Target, a bacterial septum formation-related domain-containing protein (possibly a single domain of it): MDNARMRKATPWVTLVLVLAALASACGDVRDENGTISRSGLLSVHDLRAGDCGFQPTDGEVEQIEVTPCDKEHDIEVMSVLSYDRGDEYDQASVEAFADQVCVEAFEEFVGLPYGESLHDVIKLTPNQESWYQEDLQDREVACLFVRANGEAAGSARGINE

Starting design, a 63-residue minibinder: MPRPARRYDPDSTLLEDAWAERLREARSGEELLELVEEMLFFMAVKARLRAERRARRRGRRRR

Predicted complex (target, then binder):
């Protein structure tokens, strides 16, 4: 006795799964473990701690160029943290939260306080559009470590400089 | 559906948060002035390094 749902779904589900797999293989910068395994553009909303890449342009950032951490890079994501201080977008409040958590993340990641290091931080914070977009409702702050001295290979965690 | 941007302010500084405890613990105006001068020094150095990184990035994009 055939399961009509399973039979009816099999050719279409197989086609969708094949198309989905091909799309993932063609555009995905991450391997099966979620690690950046090839260079490419990544949405800022998909950044994860440990991702390496290159400084974005200032202002409004949609994508960031990522690369495997064993390649030369000038940024590394130290942390991605959620802002939890209410439902209304308040740029000043969001930026103050980001300042606090990124300073803390820097010391934990680097081993030195931000004020005693030549290395730097980029904060990527919600804007009004990302905050209120229904299917996103962005509440995340990404804290990026920035190399003072150009590009280098390898993670900067524990660099103690 | 296009994903919106996030905000990046290249002139943002984290120095108040980085130095808050030391500044609050200053016991005299002289000590406070010395701490502020050290903070301003690091701010100036970081600003110069930020400018140098932006110049290198523009050179890369032209290729």
């Amino acid at each position: 006795m055939d399961n009509a749902r399973m039979r009816k779904a099999t050719p279409w589900v197989t086609l969708v799964l094949v198309l989905a797999a091909l799309a993932s293989a063609c555009g995905d910068v991450r391997d099966e473990n979620g690690t950046i395994s090839r260079s490419g553009l990544l949405s800022v909303h998909d950044l994860r701690a440990g991702d390496c890449g290159f400084q974005p342009t200032d202002g409004e950032v949609e994508q960031i160029e990522v690369t495997p951490c064993d390649k030369e890079h000038d940024i590394e994501v130290m942390s991605v943290l959620s802002y939890d201080r209410g439902d209304e977008y308040d740029q000043a409040s969001v930026e103050a939260f980001a300042d606090q958590v990124c300073v803390e993340a820097f010391e934990e990641f680097v081993g030195l306080p931000y004020g005693e290091s030549l290395h730097d931080v980029i904060k990527l914070t919600p804007n009004q559009e990302s905050w209120y977009q229904e299917d996103l409702q962005d509440r995340e702050v990404a804290c990026l470590f920035v190399r003072a001295n150009g590009e280098a290979a390898g993670s900067a965690r524990g660099i103690n400089e | 559906m296009p994903r919106p941007a996030r905000r990046y302010d290249p002139d943002s500084t984290l120095l108040e948060d980085a130095w808050a405890e030391r500044l609050r613990e200053a016991r005299s105006g002289e000590e406070l002035l010395e701490l502020v001068e050290e903070m301003l020094f690091f701010m100036a150095v970081k600003a110069r390094l930020r400018a140098e990184r932006r110049a290198r990035r523009r050179g890369r994009r032209r290729r």

The site was a largely acidic surface of the target. The binder's N-terminal loop ran past the target's His45, Val61 and Thr125, its first helix lay near Tyr114, and its second helix directed basic side chains toward Asp120 and Glu151. All structures and outcomes here were computed predictions, not laboratory measurements. Each candidate was made from, and compared with, the best design so far, called the baseline. Throughout, mutated residues belong to the binder and their named contacts to the target.

The first candidate carried K46E in the second helix, where Lys46 had hydrogen-bonded to the backbone of the target's Tyr114, Ser117 and His119. The variant was predicted to bind far worse, and no reliable placement emerged. Lysine can donate hydrogen bonds to clustered carbonyl oxygens, whereas glutamate would probably be repelled by them and by nearby Asp120.

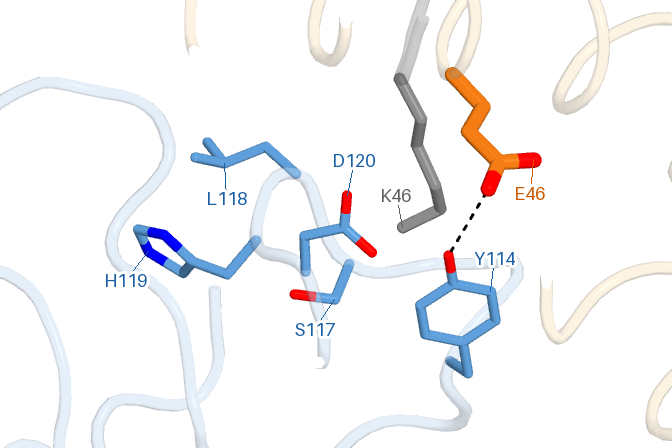
K46E beside Tyr114, Ser117 and His119, with the old side chain gray, the new one orange and target residues blue. The close-ups each come from a single predicted structure, whose polar contacts are dashed; the discussion ignores those that don't recur across predictions.

D17N altered a first-helix aspartate that lay against the target's Val103 and the like-charged Asp99. The change was predicted to be neutral for binding. Asn17 hydrogen-bonded to Asp99, but relieving the apparent repulsion seemed to count for little, and Asp17 stayed.

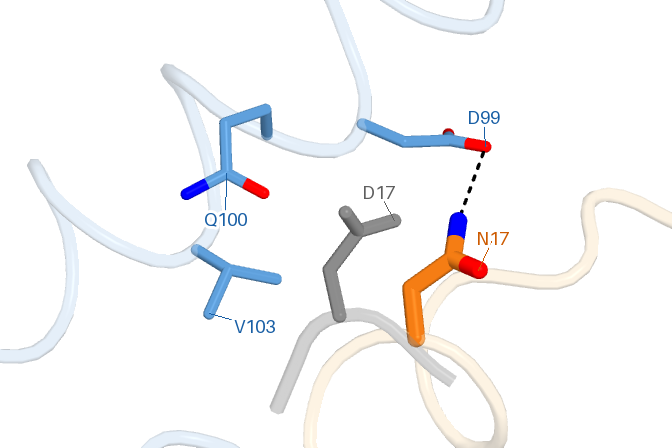
D17N with the target's Asp99 and Val103.

L14P replaced a loop leucine that touched the target's Asp99, Cys102, Val103, Tyr114, Val121 and Lys123. Compared with the baseline, this binder showed essentially no change in predicted affinity and was not kept. Proline retained Asp99, Val103 and Tyr114, suggesting that leucine's longer reach was dispensable.

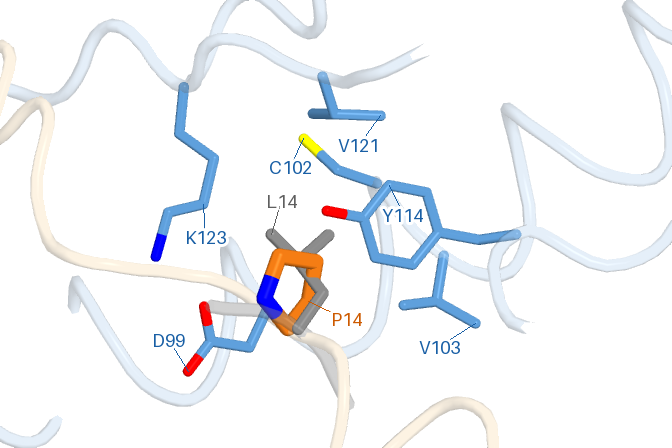
L14P with the target's Asp99, Val103, Tyr114 and Val121.

The next candidate combined A5P, F42I and R53N. Ala5 had lain along the target's Glu60, Val61 and Glu62, Phe42 against Gly115 and Glu116, and Arg53 in a salt bridge with Asp120. This form performed on a par with the baseline in the prediction and was set aside. Pro5 kept alanine's contacts, while Ile42 and Asn53 only grazed the target, so the larger side chains appeared unnecessary, although opposing effects could have cancelled.

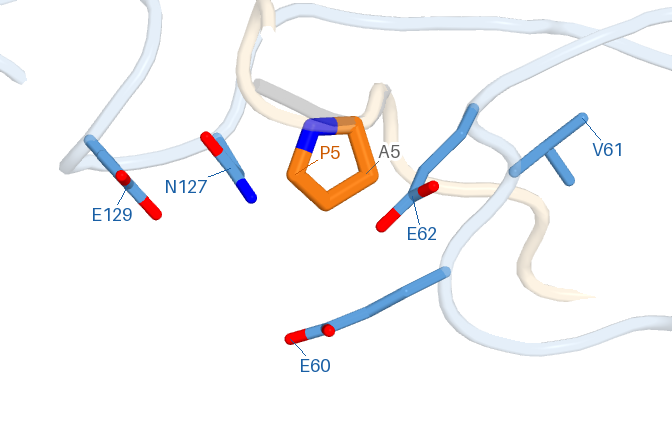
A5P with the target's Glu60, Val61, Glu62 and Asn127.

A5P and L14P were then joined by L15F, at the start of the first helix, where leucine touched the target's Tyr114. The predicted consequence was strengthened binding, and this became the baseline. Phe15 also met Tyr114, and the binder's Ser12 gained hydrogen bonds to Glu95 and Lys123. An aromatic pairing with Tyr114 was a plausible cause, although L15F was not tested alone.

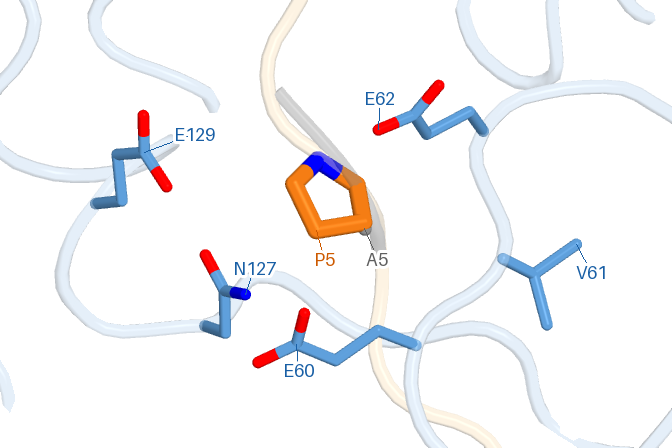
A5P with the target's Glu60, Val61, Glu62 and Asn127.

R3K, P5D and P14G together altered the loop, where Arg3 paired with the target's Asp46, Pro5 lay along Glu60 to Glu62, and Pro14 touched Val103 and Tyr114. The variant was expected to bind far worse, and the model could not position it with confidence. An aspartate beside two glutamates and a flexible glycine in place of a nonpolar contact were both plausible liabilities.

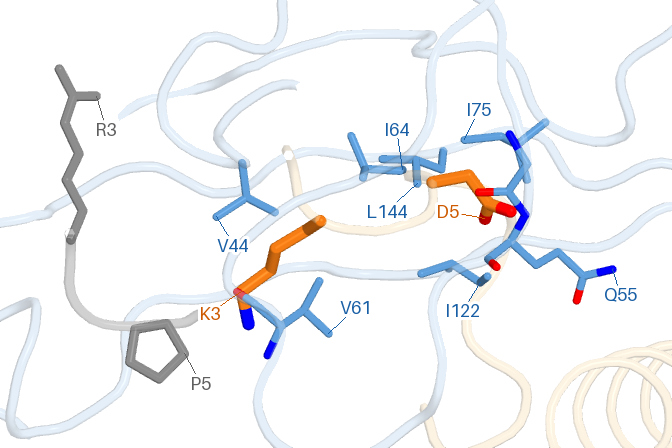
R3K and P5D, with the variant laid onto the earlier design's pose, near the target's Val44, Phe54 and Val61.

P5A alone reverted the proline lying along the target's Glu60 to Glu62. The change was computed to be neutral, so the baseline kept Pro5. Alanine made the same contacts plus a backbone hydrogen bond to Asn127, suggesting that either small, uncharged residue sufficed.

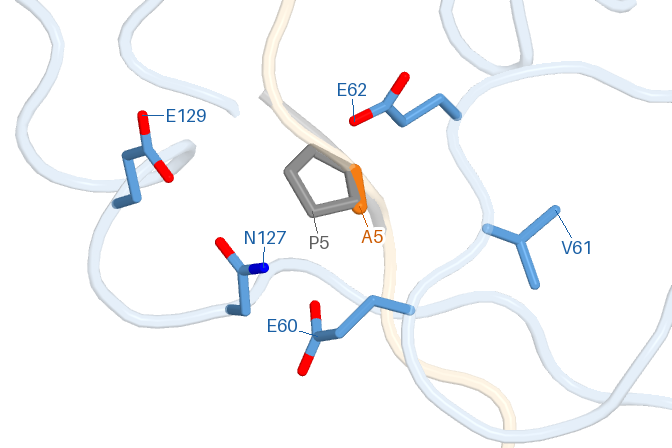
P5A with the target's Glu60, Val61, Glu62 and Asn127.

P5A was next combined with R48L, L49G and R53N in the second helix. Arg48 had no persistent contact, Leu49 brushed the target's Leu118 and Ala148, and Arg53 paired with Asp120. Relative to the baseline, this binder showed a gain in predicted affinity, and all four mutations were carried forward. Leu48 stayed off the interface, Gly49 skimmed Ala148, and Asn53 hydrogen-bonded to the backbone of Arg147. Smaller side chains may have let the helix settle, but no single mutation could be credited.

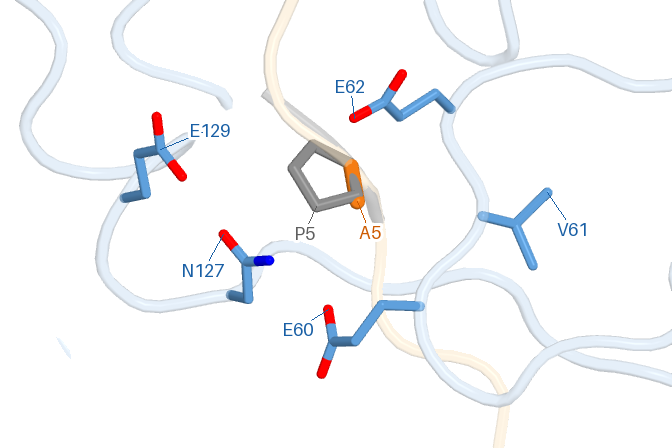
P5A with the target's Glu60, Val61, Glu62 and Asn127.

F42I was then tried alone, replacing a ring that rested on the target's Gly115, Glu116 and Ser117. This form performed better in the prediction and became the baseline. Ile42 touched only Glu116, while the binder's Arg50 gained contacts with Gln55 and Asp120. Less bulk may have seated the helix better, although the same mutation had brought no net gain in its earlier combination.

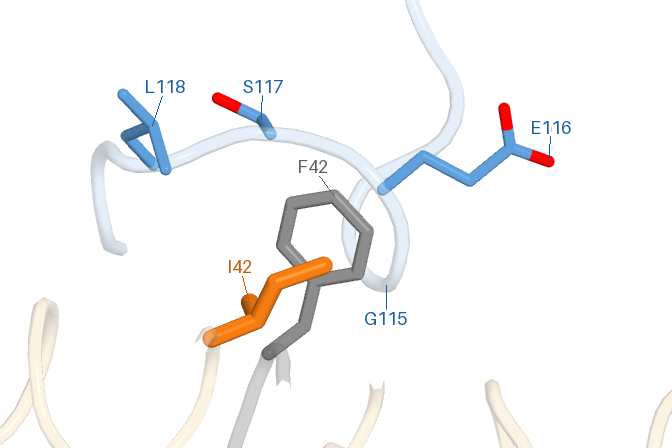
F42I with the target's Gly115, Glu116 and Ser117.

F15W enlarged the ring lying against the target's Tyr114. The predicted consequence was weakened binding, and Phe15 was retained. Trp15 made only glancing contact with Tyr114, perhaps because the larger indole fitted poorly there.

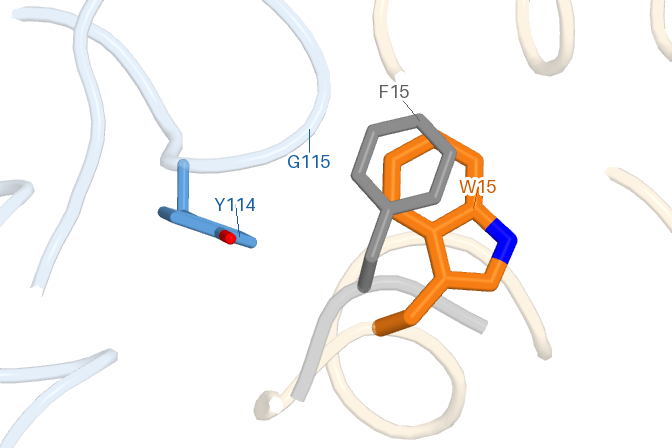
F15W with the target's Tyr114 and Gly115.

F15Y instead added a hydroxyl to that same ring beside Tyr114. The variant was predicted to bind worse. Tyr15 still touched Tyr114, so the contacts did not explain the loss. Together with the tryptophan result, this suggested a preference for a wholly nonpolar ring of modest size.

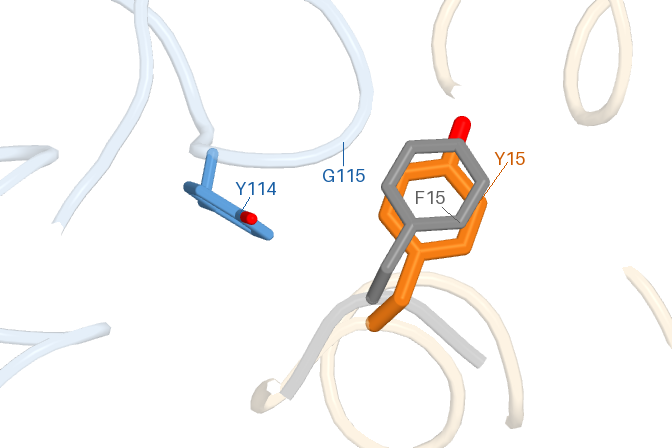
F15Y with the target's Tyr114 and Gly115.

R6K changed a loop arginine that hydrogen-bonded to the target's Val44 and His45 and formed salt bridges with Asp138 and Glu140. The change was predicted to be neutral, and Arg6 stayed. Lys6 occupied the same pocket, kept the Asp138 bridge and bonded to the Glu140 backbone. A long, positive side chain apparently mattered more than arginine's particular hydrogen bonds.

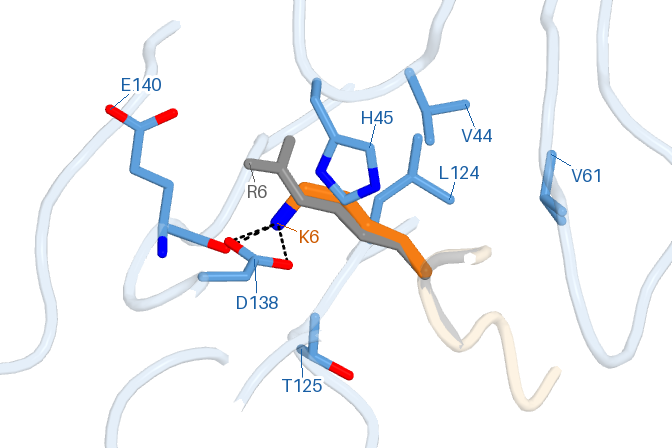
R6K with the target's Val44, His45, Asp138 and Glu140.

Another candidate combined A5P, A18E, K46R and N53R. Ala5 lay along the target's Glu60 to Glu62, Ala18 skimmed Tyr114, Lys46 bonded to the backbone around Ser117, and Asn53 bonded to Gln55 and Arg147. Against the baseline, the binder showed a loss of predicted affinity. Both arginines preserved the hydrogen bonds, Arg46 added a salt bridge with Asp120, and Glu18 touched Val103. The contacts offered no clear explanation, though Glu18 brought another negative charge toward an acidic surface.

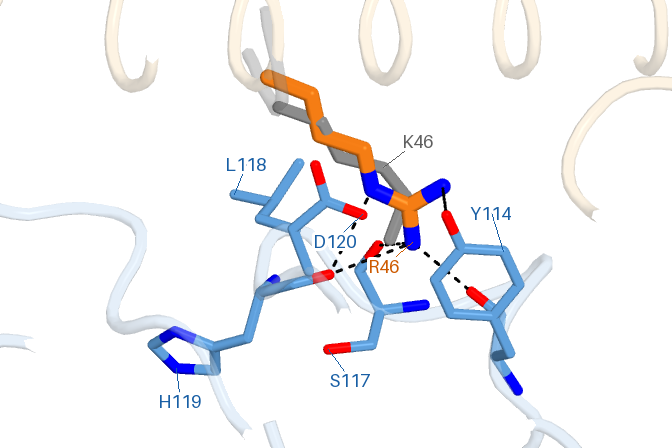
K46R with the target's Tyr114, Ser117, His119 and Asp120.

Y8R, R50K and R56Y were introduced together. Tyr8 had rested on the target's Pro56, Thr57, Asp58 and Ile122, while Arg50 paired with Asp120 and Arg56 with Asp74 and Glu151. This form performed far worse than the baseline in the prediction and adopted a different pose. Arg8 and Lys50 had no lasting contacts, and Tyr56 occupied the site vacated by Tyr8, hinting that this patch favored an aromatic ring.

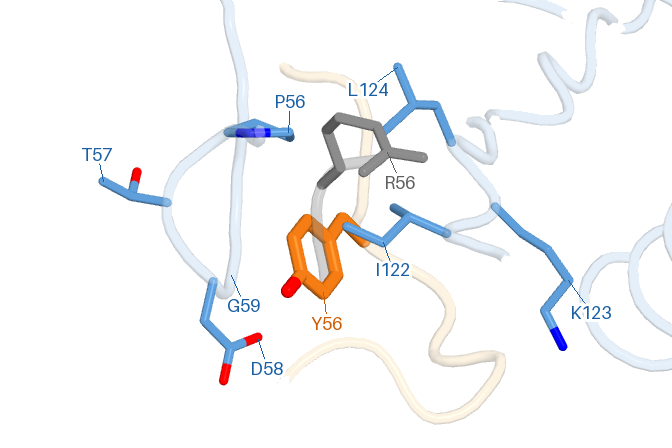
R56Y, with the old binder laid onto the new pose, near the target's Pro56, Ile122 and Leu124.

R6P, Y8K, I42L and R50K removed Arg6 from its acidic pocket and Tyr8 from the target's Pro56 and Ile122, while making conservative exchanges beside Glu116 and Asp120. The predicted consequence was greatly weakened binding. Leu42 and Lys50 kept those partners, but the loop slipped by two residues, placing Lys8 in the former pocket of Arg6 and Pro6 where the binder's Pro4 had been. The pocket seemed to recruit an available positive charge at the expense of the loop's register.

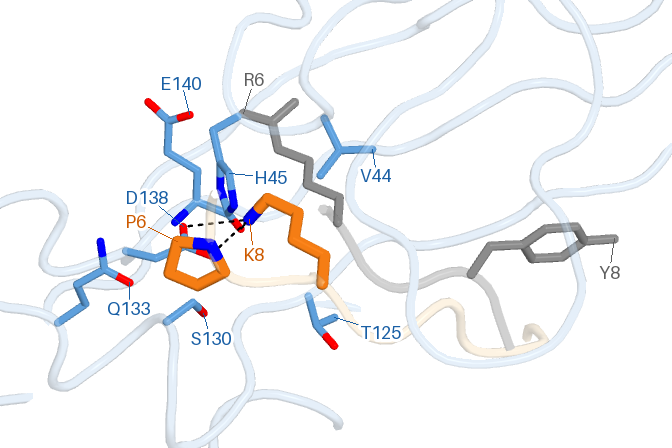
R6P and Y8K, with the old binder laid onto the new pose, near the target's His45, Gln133 and Asp138.

R7S, A18K and R22H followed. Arg7 had touched the target's Gln91 and paired with Glu95, whereas Ala18 and Arg22, in the first helix, only brushed Tyr114 and Glu116, respectively. The variant was predicted to bind far worse. Lys18 reached Pro113 and His22 bonded to Glu116, but Ser7 kept only backbone pairing with Thr125. The lost Glu95 salt bridge was a likely, though unisolated, contributor.

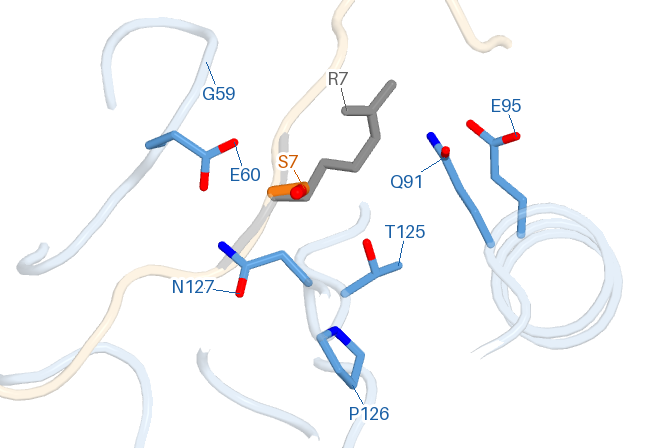
R7S with the target's Gln91, Glu95 and Thr125.

R6K returned with T13V and R57Q. Arg6 filled its acidic pocket, Thr13 lightly touched the target's Asp99, Tyr114 and Lys123, and Arg57 bonded to the Gln55 backbone. The combination was computed to hurt binding. Lys6 behaved as before and Gln57 kept the backbone bond, while Val13 made no regular contact. Because R6K alone had been neutral, the cost probably involved the lost hydroxyl at position 13 or charge at position 57.

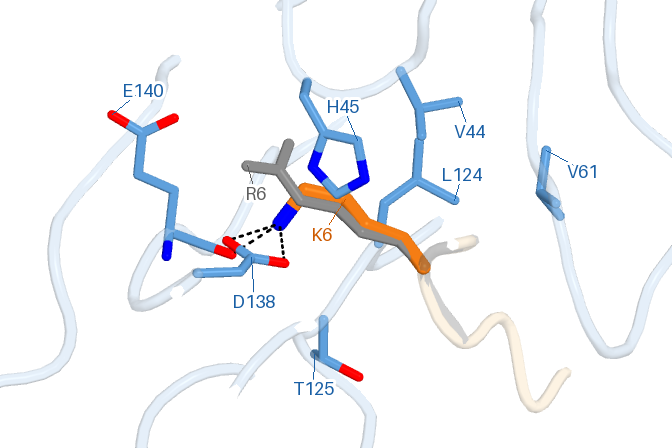
R6K with the target's Val44, His45, Asp138 and Glu140.

R3Q, P4G and R7L changed loop residues that had respectively paired with the target's Asp46, nestled against Glu129, Ser130, Gln133 and Leu136, and paired with Glu95. Compared with the baseline, the binder showed a large loss of predicted affinity. Both salt bridges disappeared, Gly4 made only backbone bonds, and Leu7 touched Asn127. Lost charge and added flexibility probably both contributed.

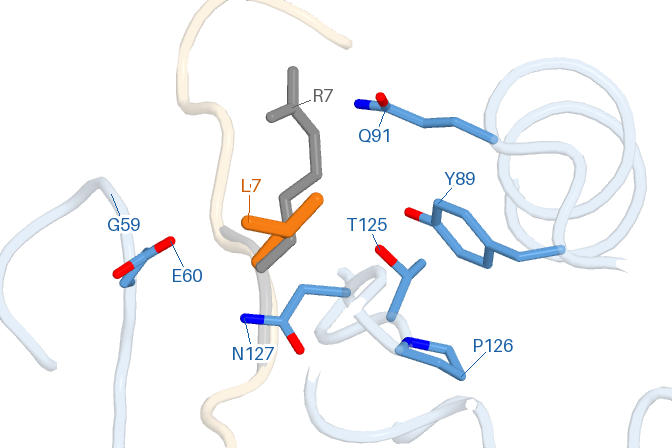
R7L with the target's Gln91, Thr125 and Asn127.

A5P, A18S and N53R altered the alanines beside the target's Glu60 and Tyr114 and the asparagine bonded to Gln55 and Arg147. This form performed far worse than the baseline in the prediction. Pro5 kept its contacts, Ser18 touched Pro113, and Arg53 exchanged the Arg147 bond for a salt bridge with Asp120. The binder's Phe15 lost Tyr114, and its Arg50 lost contacts with Gln55 and Asp120. Arg53 may have competed with Arg50, or Ser18 disturbed the first helix, but these effects could not be separated.

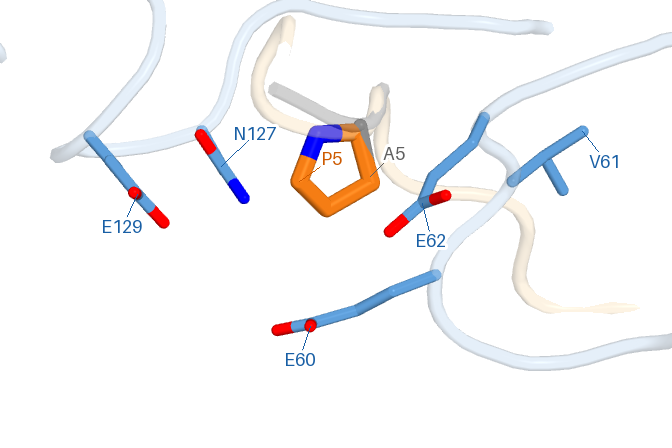
A5P with the target's Glu60, Val61, Glu62 and Asn127.

The best design overall was the baseline established by F42I. It carried L14P, L15F, F42I, R48L, L49G and R53N, had a confidently modelled interface, and was predicted to bind far better than the starting design.

Final design: MPRPARRYDPDSTPFEDAWAERLREARSGEELLELVEEMLFIMAVKALGRAENRARRRGRRRR

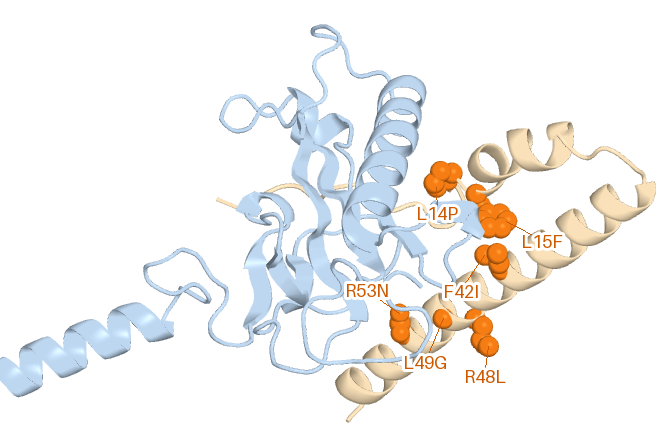
The whole final complex, with the target pale blue, the binder pale orange and side chains differing from the start as orange spheres.

Overall, the predictions favored a basic binder loop held in register, with Arg3 facing the target's Asp46, Pro4 against Leu136, alanine or proline at position 5, arginine or lysine at 6 reaching Asp138, Arg7 facing Glu95, and an aromatic Tyr8 on Pro56 and Ile122. Of these, only positions 5 and 6 were tested singly. Beside the target's Tyr114, they favored phenylalanine at 15 over tyrosine or tryptophan, and accepted leucine or proline at 14. In the second helix, the preferred arrangement had Lys46 bonding to the target's backbone and Arg50 paired with Asp120, with isoleucine rather than phenylalanine at 42 and, less certainly, asparagine at 53. The predictions argued against an acidic residue at 46 and against combinations that stripped the loop of its charges or its tyrosine, or replaced Ala18 with a polar residue. An additional salt bridge did not by itself signal better predicted binding.